# Fitting an antibody to a PRC-barrel surface

A site that mixes charged side chains with exposed greasy ones poses a double problem: a binder must cover the nonpolar patches without burying charges that have no partner. The target here, a PRC-barrel domain-containing protein from Hymenobacter, presented such a site to an antibody Fv. All structures and outcomes below are model predictions, and experiments might show something different.

Target sequence: MPEYKDLAVGEAVYYPFEKAVGLIYETYTFVDGPDHRPGVSLLLSDGRNVGGFNAEEADLYLVPLGDTGLRYEFADVGQLASDYRRGVFAEAFHNAHVLHLSRTLASAPQR

Starting antibody: VH: QVQLVQSGAEVKKPGSSVKVSCKAFGGSIIDLTISWVRQAPGQGLEWMGRINLLFDFTNYAQKFQGRVTLIADKSTNTAYMELSSLRSEDTAVYYCAGTPNTGGELQGPIWGQGTMVTVSS VL: DIQMTQSPSSLSASVGDRVTITCRASQGIARMLAWYQQKPEKAPKSLIYAASRLQSGVPSRFSGSGSGTDFTLTISSLQPEDFATYYCQQYPSNPYTFGGGTKVEIK

Modelled complex:
Amino acid sequence: MPEYKDLAVGEAVYYPFEKAVGLIYETYTFVDGPDHRPGVSLLLSDGRNVGGFNAEEADLYLVPLGDTGLRYEFADVGQLASDYRRGVFAEAFHNAHVLHLSRTLASAPQR
Amino acid sequence: QVQLVQSGAEVKKPGSSVKVSCKAFGGSIIDLTISWVRQAPGQGLEWMGRINLLFDFTNYAQKFQGRVTLIADKSTNTAYMELSSLRSEDTAVYYCAGTPNTGGELQGPIWGQGTMVTVSS
Amino acid sequence: DIQMTQSPSSLSASVGDRVTITCRASQGIARMLAWYQQKPEKAPKSLIYAASRLQSGVPSRFSGSGSGTDFTLTISSLQPEDFATYYCQQYPSNPYTFGGGTKVEIK
């Protein structure tokens, strides 16, 4: 199972459904104990945001890429959107692409 | 509480274009992701594309890429779908559907009433 | 493209019956599936999102379940107003395809 702490704000994932890298910009809900239902919200490089992945689903459907160095807080969805349009996440998306390429090369068959 | 009201029925000739409007009431269009879905007579639902003014993105189904243009105008609180190079198989009811911007797609959309577009020679 | 296969395409049922409709995705979509109800000459109505979460105002006799590729919509006790066509839709992957629909008719 993926460790929950590896799915924190500033972590990158690859989102295969749209062939895009994504940034975790928010943990959706913190649920401790036996259910451990914390969700993550993703901002994809094309501007779409996606929520509702818990740790088990993230392990099944997302590819963890690692920390981009992004540290981020926002007051509301309007600020998030403005920051996206202003390029606040540009470096983090670049780092996510680099992490994705590195992971892909490391996994490639040796032939 | 938010309602989407669409423009009236249209009859078009093959090769022409149609522009369907979708006006929001009781809320601002900028707070919605507007999707467009069509339904040919007696057929199921077909997703065409969506637009979001807040994050400034537009996505189209590949089938309609190059023929469909989605626009949303904050000042008139209205979204538009333009479909060009019409064919008889484009005869359908066209729906707009609005999903609140919540940082994730955690709610189902509110639907407009539909706009019948008939393409015949 | 992710294909969504609904079954059955139609069914006949009586008021009070338990009705189950299935939807299968051609690949895993987690819980990112919605259900809609459509009555003749009306716009669709949102019933369920995230596979199992009821839209506000939807009666509790409706329920959804499933994750991955196999999903069900259940109406625990069919009411006269439930005779309609039901559609599923996946929303992780463009194009966000609908199932072919299931028409629920009065027996």

Residues are numbered sequentially along each chain, not by an antibody scheme. Each trial was compared with the parent sequence, the best design up to that point, and mutations were carried forward only where stated.

## Heavy-chain loop tips and the light-chain face

Trial 1 made heavy-chain Gly104Trp in CDR-H3, where glycine had a backbone hydrogen bond with target Asn49. The ranking hardly moved. Tryptophan lay against target Tyr28, perhaps offsetting the loss of that bond and of another between heavy-chain Gly103 and target Tyr25.

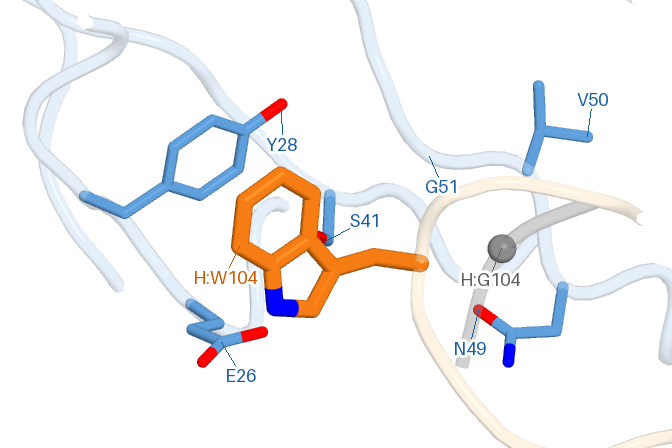
Heavy-chain Gly104Trp, old residue in gray and new in orange, with target Tyr28 and Asn49 in blue. Each close-up shows one of several predicted models, with close polar atoms joined by dashes; some don't hold up in repeat predictions, and the text doesn't count them.

In trial 2, light-chain Ala30Phe enlarged a CDR-L1 residue resting on target Tyr61. The variant ranked far worse. The model could not place the antibody reliably, possibly because the ring lacked room.

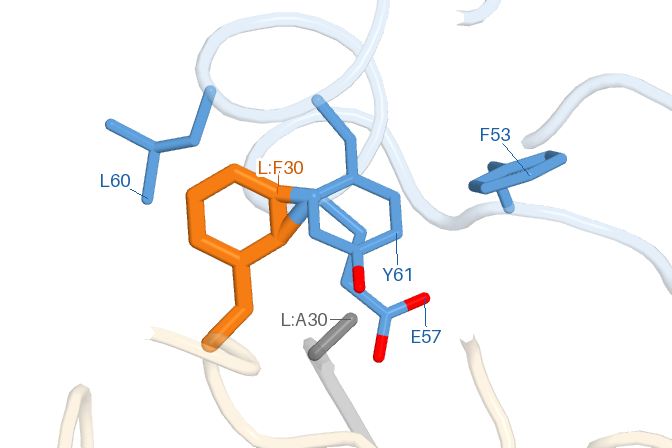
Light-chain Ala30Phe near target Phe53, Glu57 and Tyr61.

Trial 3 paired heavy-chain Phe57Ala with light-chain Asn94Asp. The phenylalanine had covered target Gly47 and Arg48, and the asparagine had a backbone hydrogen bond with target Glu18. The pair ranked level with the parent sequence. Alanine kept only the Gly47 contact, while aspartate retained the backbone bond and formed a salt bridge with Arg48, though close to Glu18's negative charge. Gains and losses may have cancelled.

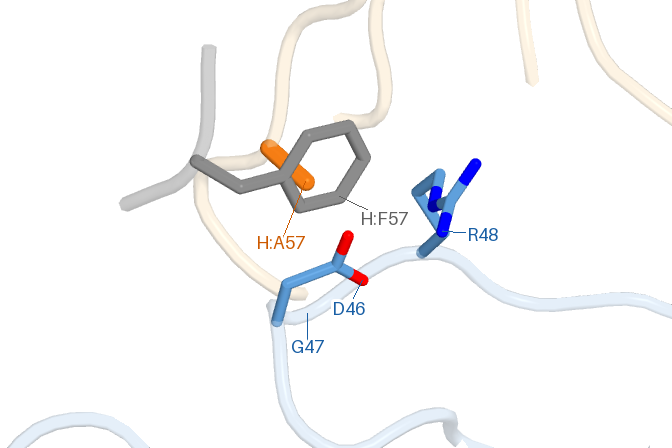
Heavy-chain Phe57Ala beside target Gly47 and Arg48.

Light-chain Met32Asp, in trial 4, replaced a side chain lying against target Phe53. By the model, binding became far less likely. No dependable pose emerged; a carboxylate is probably costly to strip of water beside an aromatic patch.

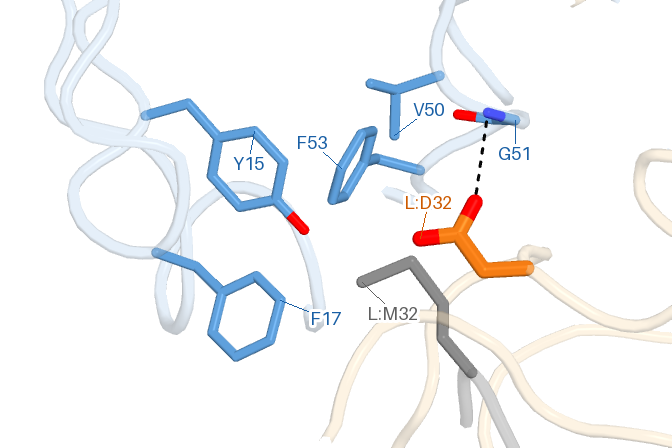
Light-chain Met32Asp with target Tyr15, Phe17 and Phe53.

Trial 5 combined heavy-chain Gly104Asn, at the backbone link to target Asn49, with light-chain Gly28Trp, where glycine grazed target Phe17 and Tyr61. It ranked far worse. Tryptophan reached Phe17, but the antibody shifted, and asparagine lost the Asn49 bond and only brushed target Tyr28 and Thr29. Either mutation could have caused the displacement.

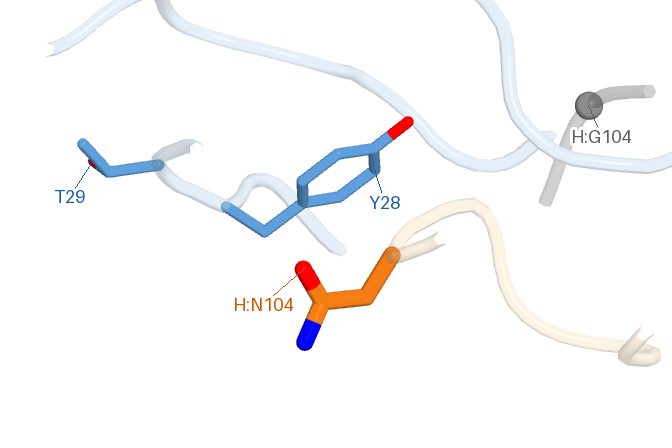
Heavy-chain Gly104Asn near target Tyr28 and Thr29, with the old binder overlaid on the new pose.

Trial 6 made heavy-chain Leu54Val and light-chain Tyr91Arg. Leucine had touched target Val77 and Ala81 and shared a backbone hydrogen bond with Arg85; tyrosine had one with target Arg48. This design ranked worse. Valine preserved leucine's contacts, but the new arginine found no stable partner and the pose moved. Positive charge near Arg48 was a plausible, unisolated cause.

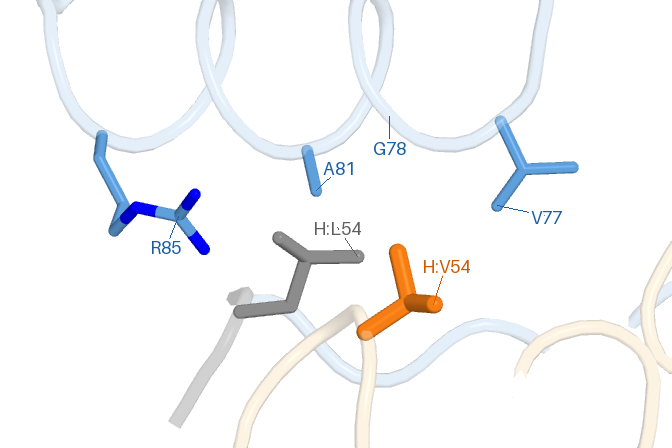
Heavy-chain Leu54Val facing target Val77, Ala81 and Arg85.

In trial 7, light-chain Pro92Glu changed a CDR-L3 residue that sat on target Phe17 and made backbone hydrogen bonds with Tyr15 and Arg48. The model judged it far less likely to bind. Its placement was uncertain, but proline's rigid, nonpolar ring may have both shaped the loop and suited Phe17.

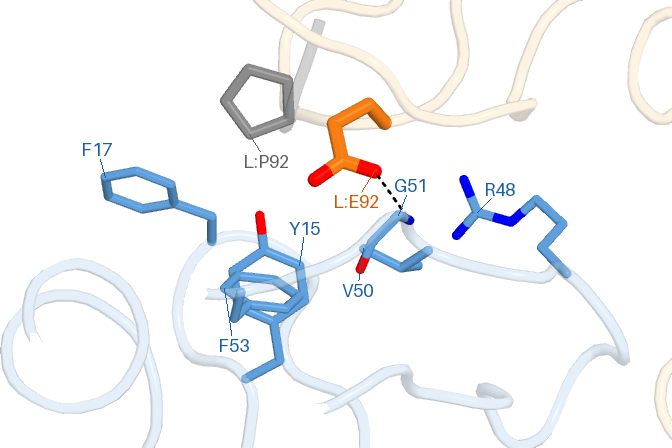
Light-chain Pro92Glu among target Tyr15, Phe17 and Arg48.

## Around the rim

Trial 8 introduced heavy-chain Leu106Met at a CDR-H3 position without persistent target contact. It ranked better and became the parent sequence. Methionine made no lasting contact either, and heavy-chain Leu54 lost touch with target Val77, so the contacts did not explain the gain.

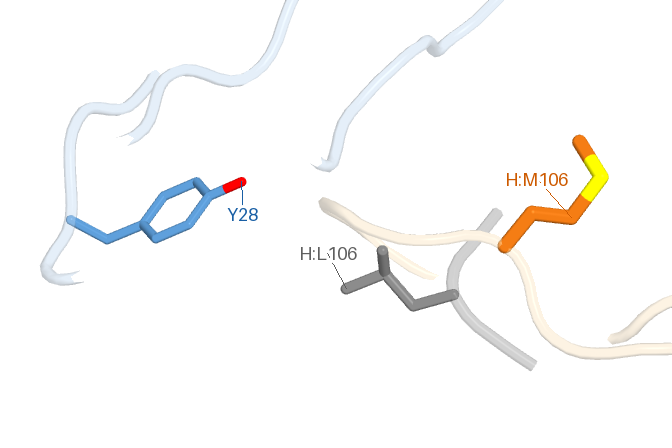
Heavy-chain Leu106Met with target Tyr28.

Trial 9 applied light-chain Ala30Phe to this new parent sequence, in which alanine touched target Glu57 and Tyr61. Again it ranked far worse. The lack of a reliable pose on both backgrounds suggested a space too tight for phenylalanine.

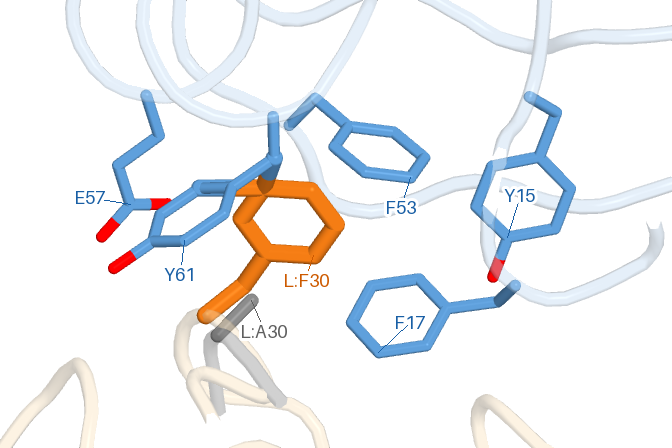
Light-chain Ala30Phe among target Phe17, Glu57 and Tyr61.

Trial 10 joined heavy-chain Asn59Arg to light-chain Arg53Phe. The asparagine had skimmed target Asp46 and Arg48, while the original arginine hydrogen-bonded to the backbone of target Val31. Predicted binding became far less likely, with no trustworthy pose. Phenylalanine's side chain cannot donate that bond, and the added arginine may have repelled Arg48; their effects could not be separated.

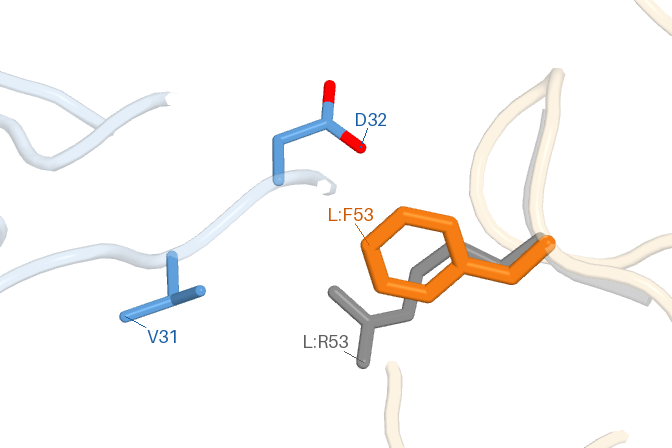
Light-chain Arg53Phe near target Val31 and Asp32, with the variant overlaid on the earlier pose.

Heavy-chain Leu54Tyr and Thr102Ala made up trial 11. Leucine had contacted target Ala81 and Arg85, and threonine had a backbone hydrogen bond with target Asn49. The combination ranked far worse. Tyrosine leaned on Arg85 without leucine's backbone bond or Ala81 contact, and alanine made only glancing contacts. Lost anchoring at either position could have been responsible.

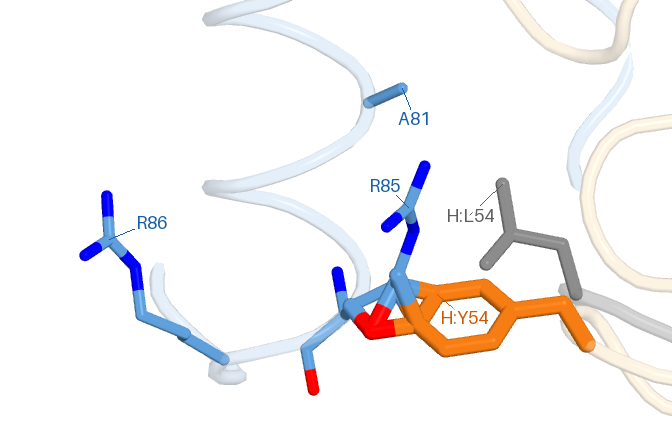
Heavy-chain Leu54Tyr near target Ala81 and Arg85, with the old binder overlaid on the new pose.

## Target Arg48 and the Tyr25 patch

In trial 12, light-chain Tyr96Ser replaced a residue hydrogen-bonded to target Glu18 and Arg48. It ranked far worse. The model settled on no clear arrangement, and serine was probably too small to fill the ring's place beside Arg48.

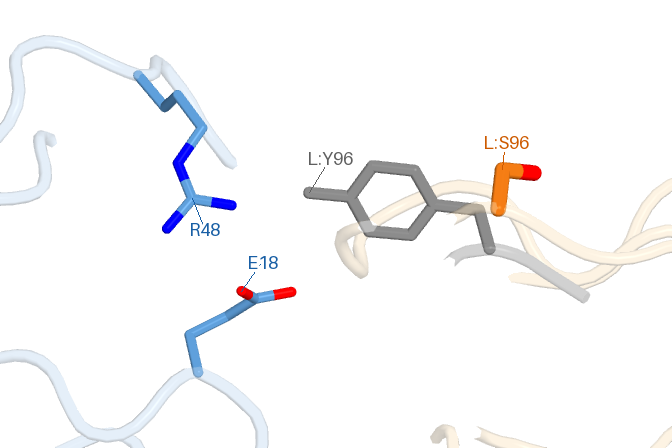
Light-chain Tyr96Ser with target Glu18 and Arg48.

Trial 13 made heavy-chain Arg50His and Gly103Ala. The arginine had stood near the like charge of target Arg48, and the glycine lightly touched target Tyr25, Asn49 and Val77. The design ranked better, and both mutations entered the parent sequence. Histidine only grazed Arg48, while alanine nestled against target Tyr25 and Phe74. Reduced repulsion, added nonpolar contact or both may have helped.

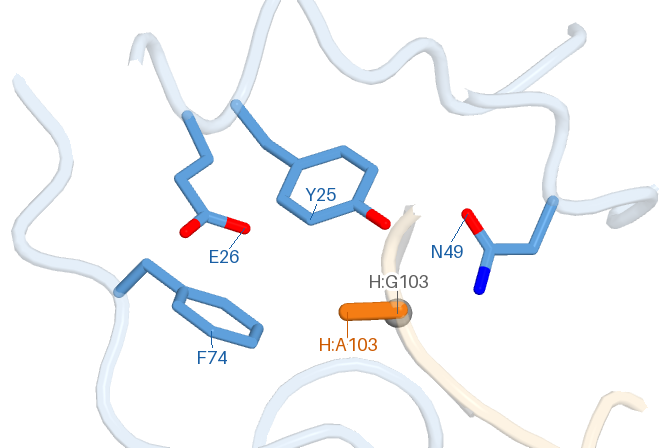
Heavy-chain Gly103Ala beside target Tyr25 and Phe74.

## CDR-H2 and the target helix

Trial 14 tested heavy-chain Leu54Phe, where leucine met target Ala81 and had a backbone hydrogen bond with Arg85. The variant was less likely to bind, by the model. The ring covered target Val77, Gly78 and Ala81, but the bond disappeared and heavy-chain Phe55 left target Tyr84. Extra bulk may have unseated the loop.

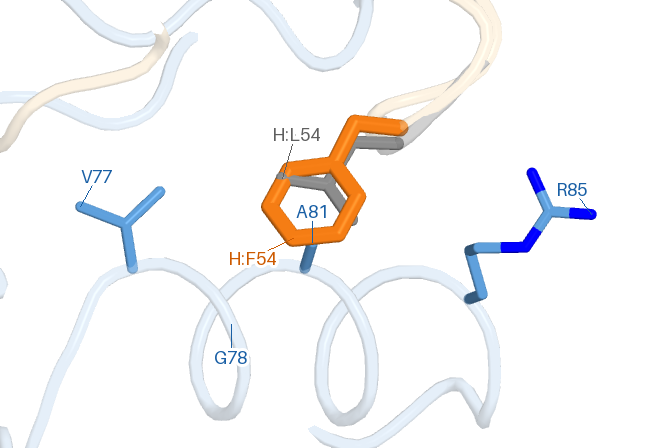
Heavy-chain Leu54Phe with target Val77, Gly78, Ala81 and Arg85.

Next door, heavy-chain Leu53Phe in trial 15 altered a residue that scarcely reached target Arg85. The ranking was essentially unchanged. Phenylalanine stayed equally peripheral, which probably explained the tolerance. Heavy-chain Phe55 lost target Tyr84 here too, so that loss alone seemed insufficient to explain trial 14.

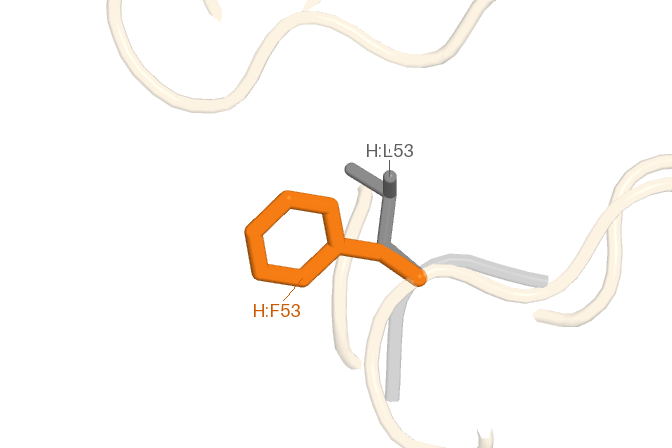
Heavy-chain Leu53Phe, with no target residue near enough to draw.

## Polar and aromatic partners of CDR-L1, CDR-L3 and CDR-H3

Trial 16 made light-chain Tyr96Phe, at the residue hydrogen-bonded to target Glu18 and Arg48. It ranked about the same. Phenylalanine gave up those bonds but rested against Arg48. Read alongside the serine variant, this suggested that the ring mattered more than the hydroxyl.

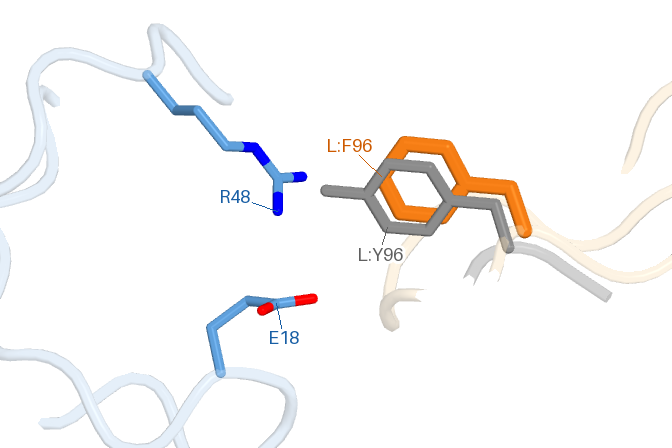
Light-chain Tyr96Phe beside target Glu18 and Arg48.

In trial 17, light-chain Arg31His replaced the salt-bridge partner of target Glu57. The model found binding about as likely as before. Histidine hydrogen-bonded to Glu57 and touched target Gly52, apparently compensating for the lost charge pair.

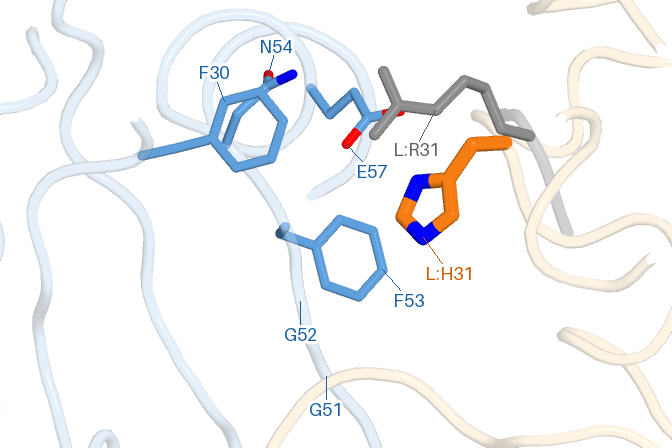
Light-chain Arg31His near target Gly52 and Glu57.

Trial 18 combined heavy-chain Ala103Gly with light-chain Met32Ala. The alanine had contacted target Tyr25 and Phe74, and the methionine target Phe17 and Phe53. The result ranked far worse. Glycine made backbone hydrogen bonds with target Tyr25 and Ser41, while the new alanine held no steady contact. Both aromatic patches lost cover, so either mutation may have contributed.

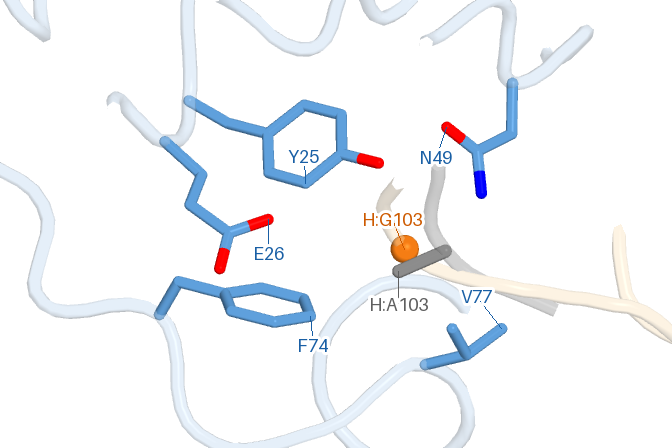
Heavy-chain Ala103Gly with target Tyr25, Asn49 and Phe74.

## The whole interface

The best design came from trial 13 and carried heavy-chain Arg50His, Gly103Ala and Leu106Met, with the light chain unchanged. It ranked far better than the start, and its interface was predicted with confidence.

Final antibody: VH: QVQLVQSGAEVKKPGSSVKVSCKAFGGSIIDLTISWVRQAPGQGLEWMGHINLLFDFTNYAQKFQGRVTLIADKSTNTAYMELSSLRSEDTAVYYCAGTPNTAGEMQGPIWGQGTMVTVSS VL: DIQMTQSPSSLSASVGDRVTITCRASQGIARMLAWYQQKPEKAPKSLIYAASRLQSGVPSRFSGSGSGTDFTLTISSLQPEDFATYYCQQYPSNPYTFGGGTKVEIK

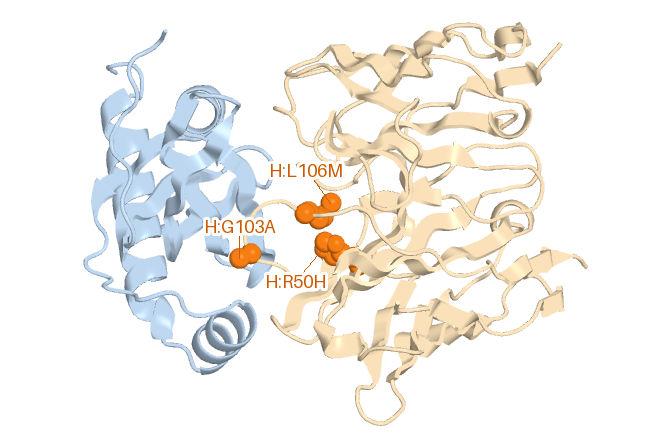
The final complex, with the target pale blue, the binder pale orange and side chains that differ from the start as orange spheres.

On the heavy chain, the predictions favored nonpolar cover for the target helix, supplied by Leu54 and Phe55, with leucine preferred to an aromatic ring at position 54. They also favored His50 near target Arg48 together with Ala103 against target Tyr25 and Phe74, and heavy-chain Met106 for reasons the contacts left unclear.

On the light chain, they favored a small Ala30, nonpolar Met32 and Pro92 against the target's aromatic residues, and a ring at position 96. Either arginine or histidine at light-chain position 31 suited target Glu57. By the model, the clearest things to avoid on this chain were a bulky ring at position 30, acidic side chains at 32 or 92, and shrinking 96 to serine.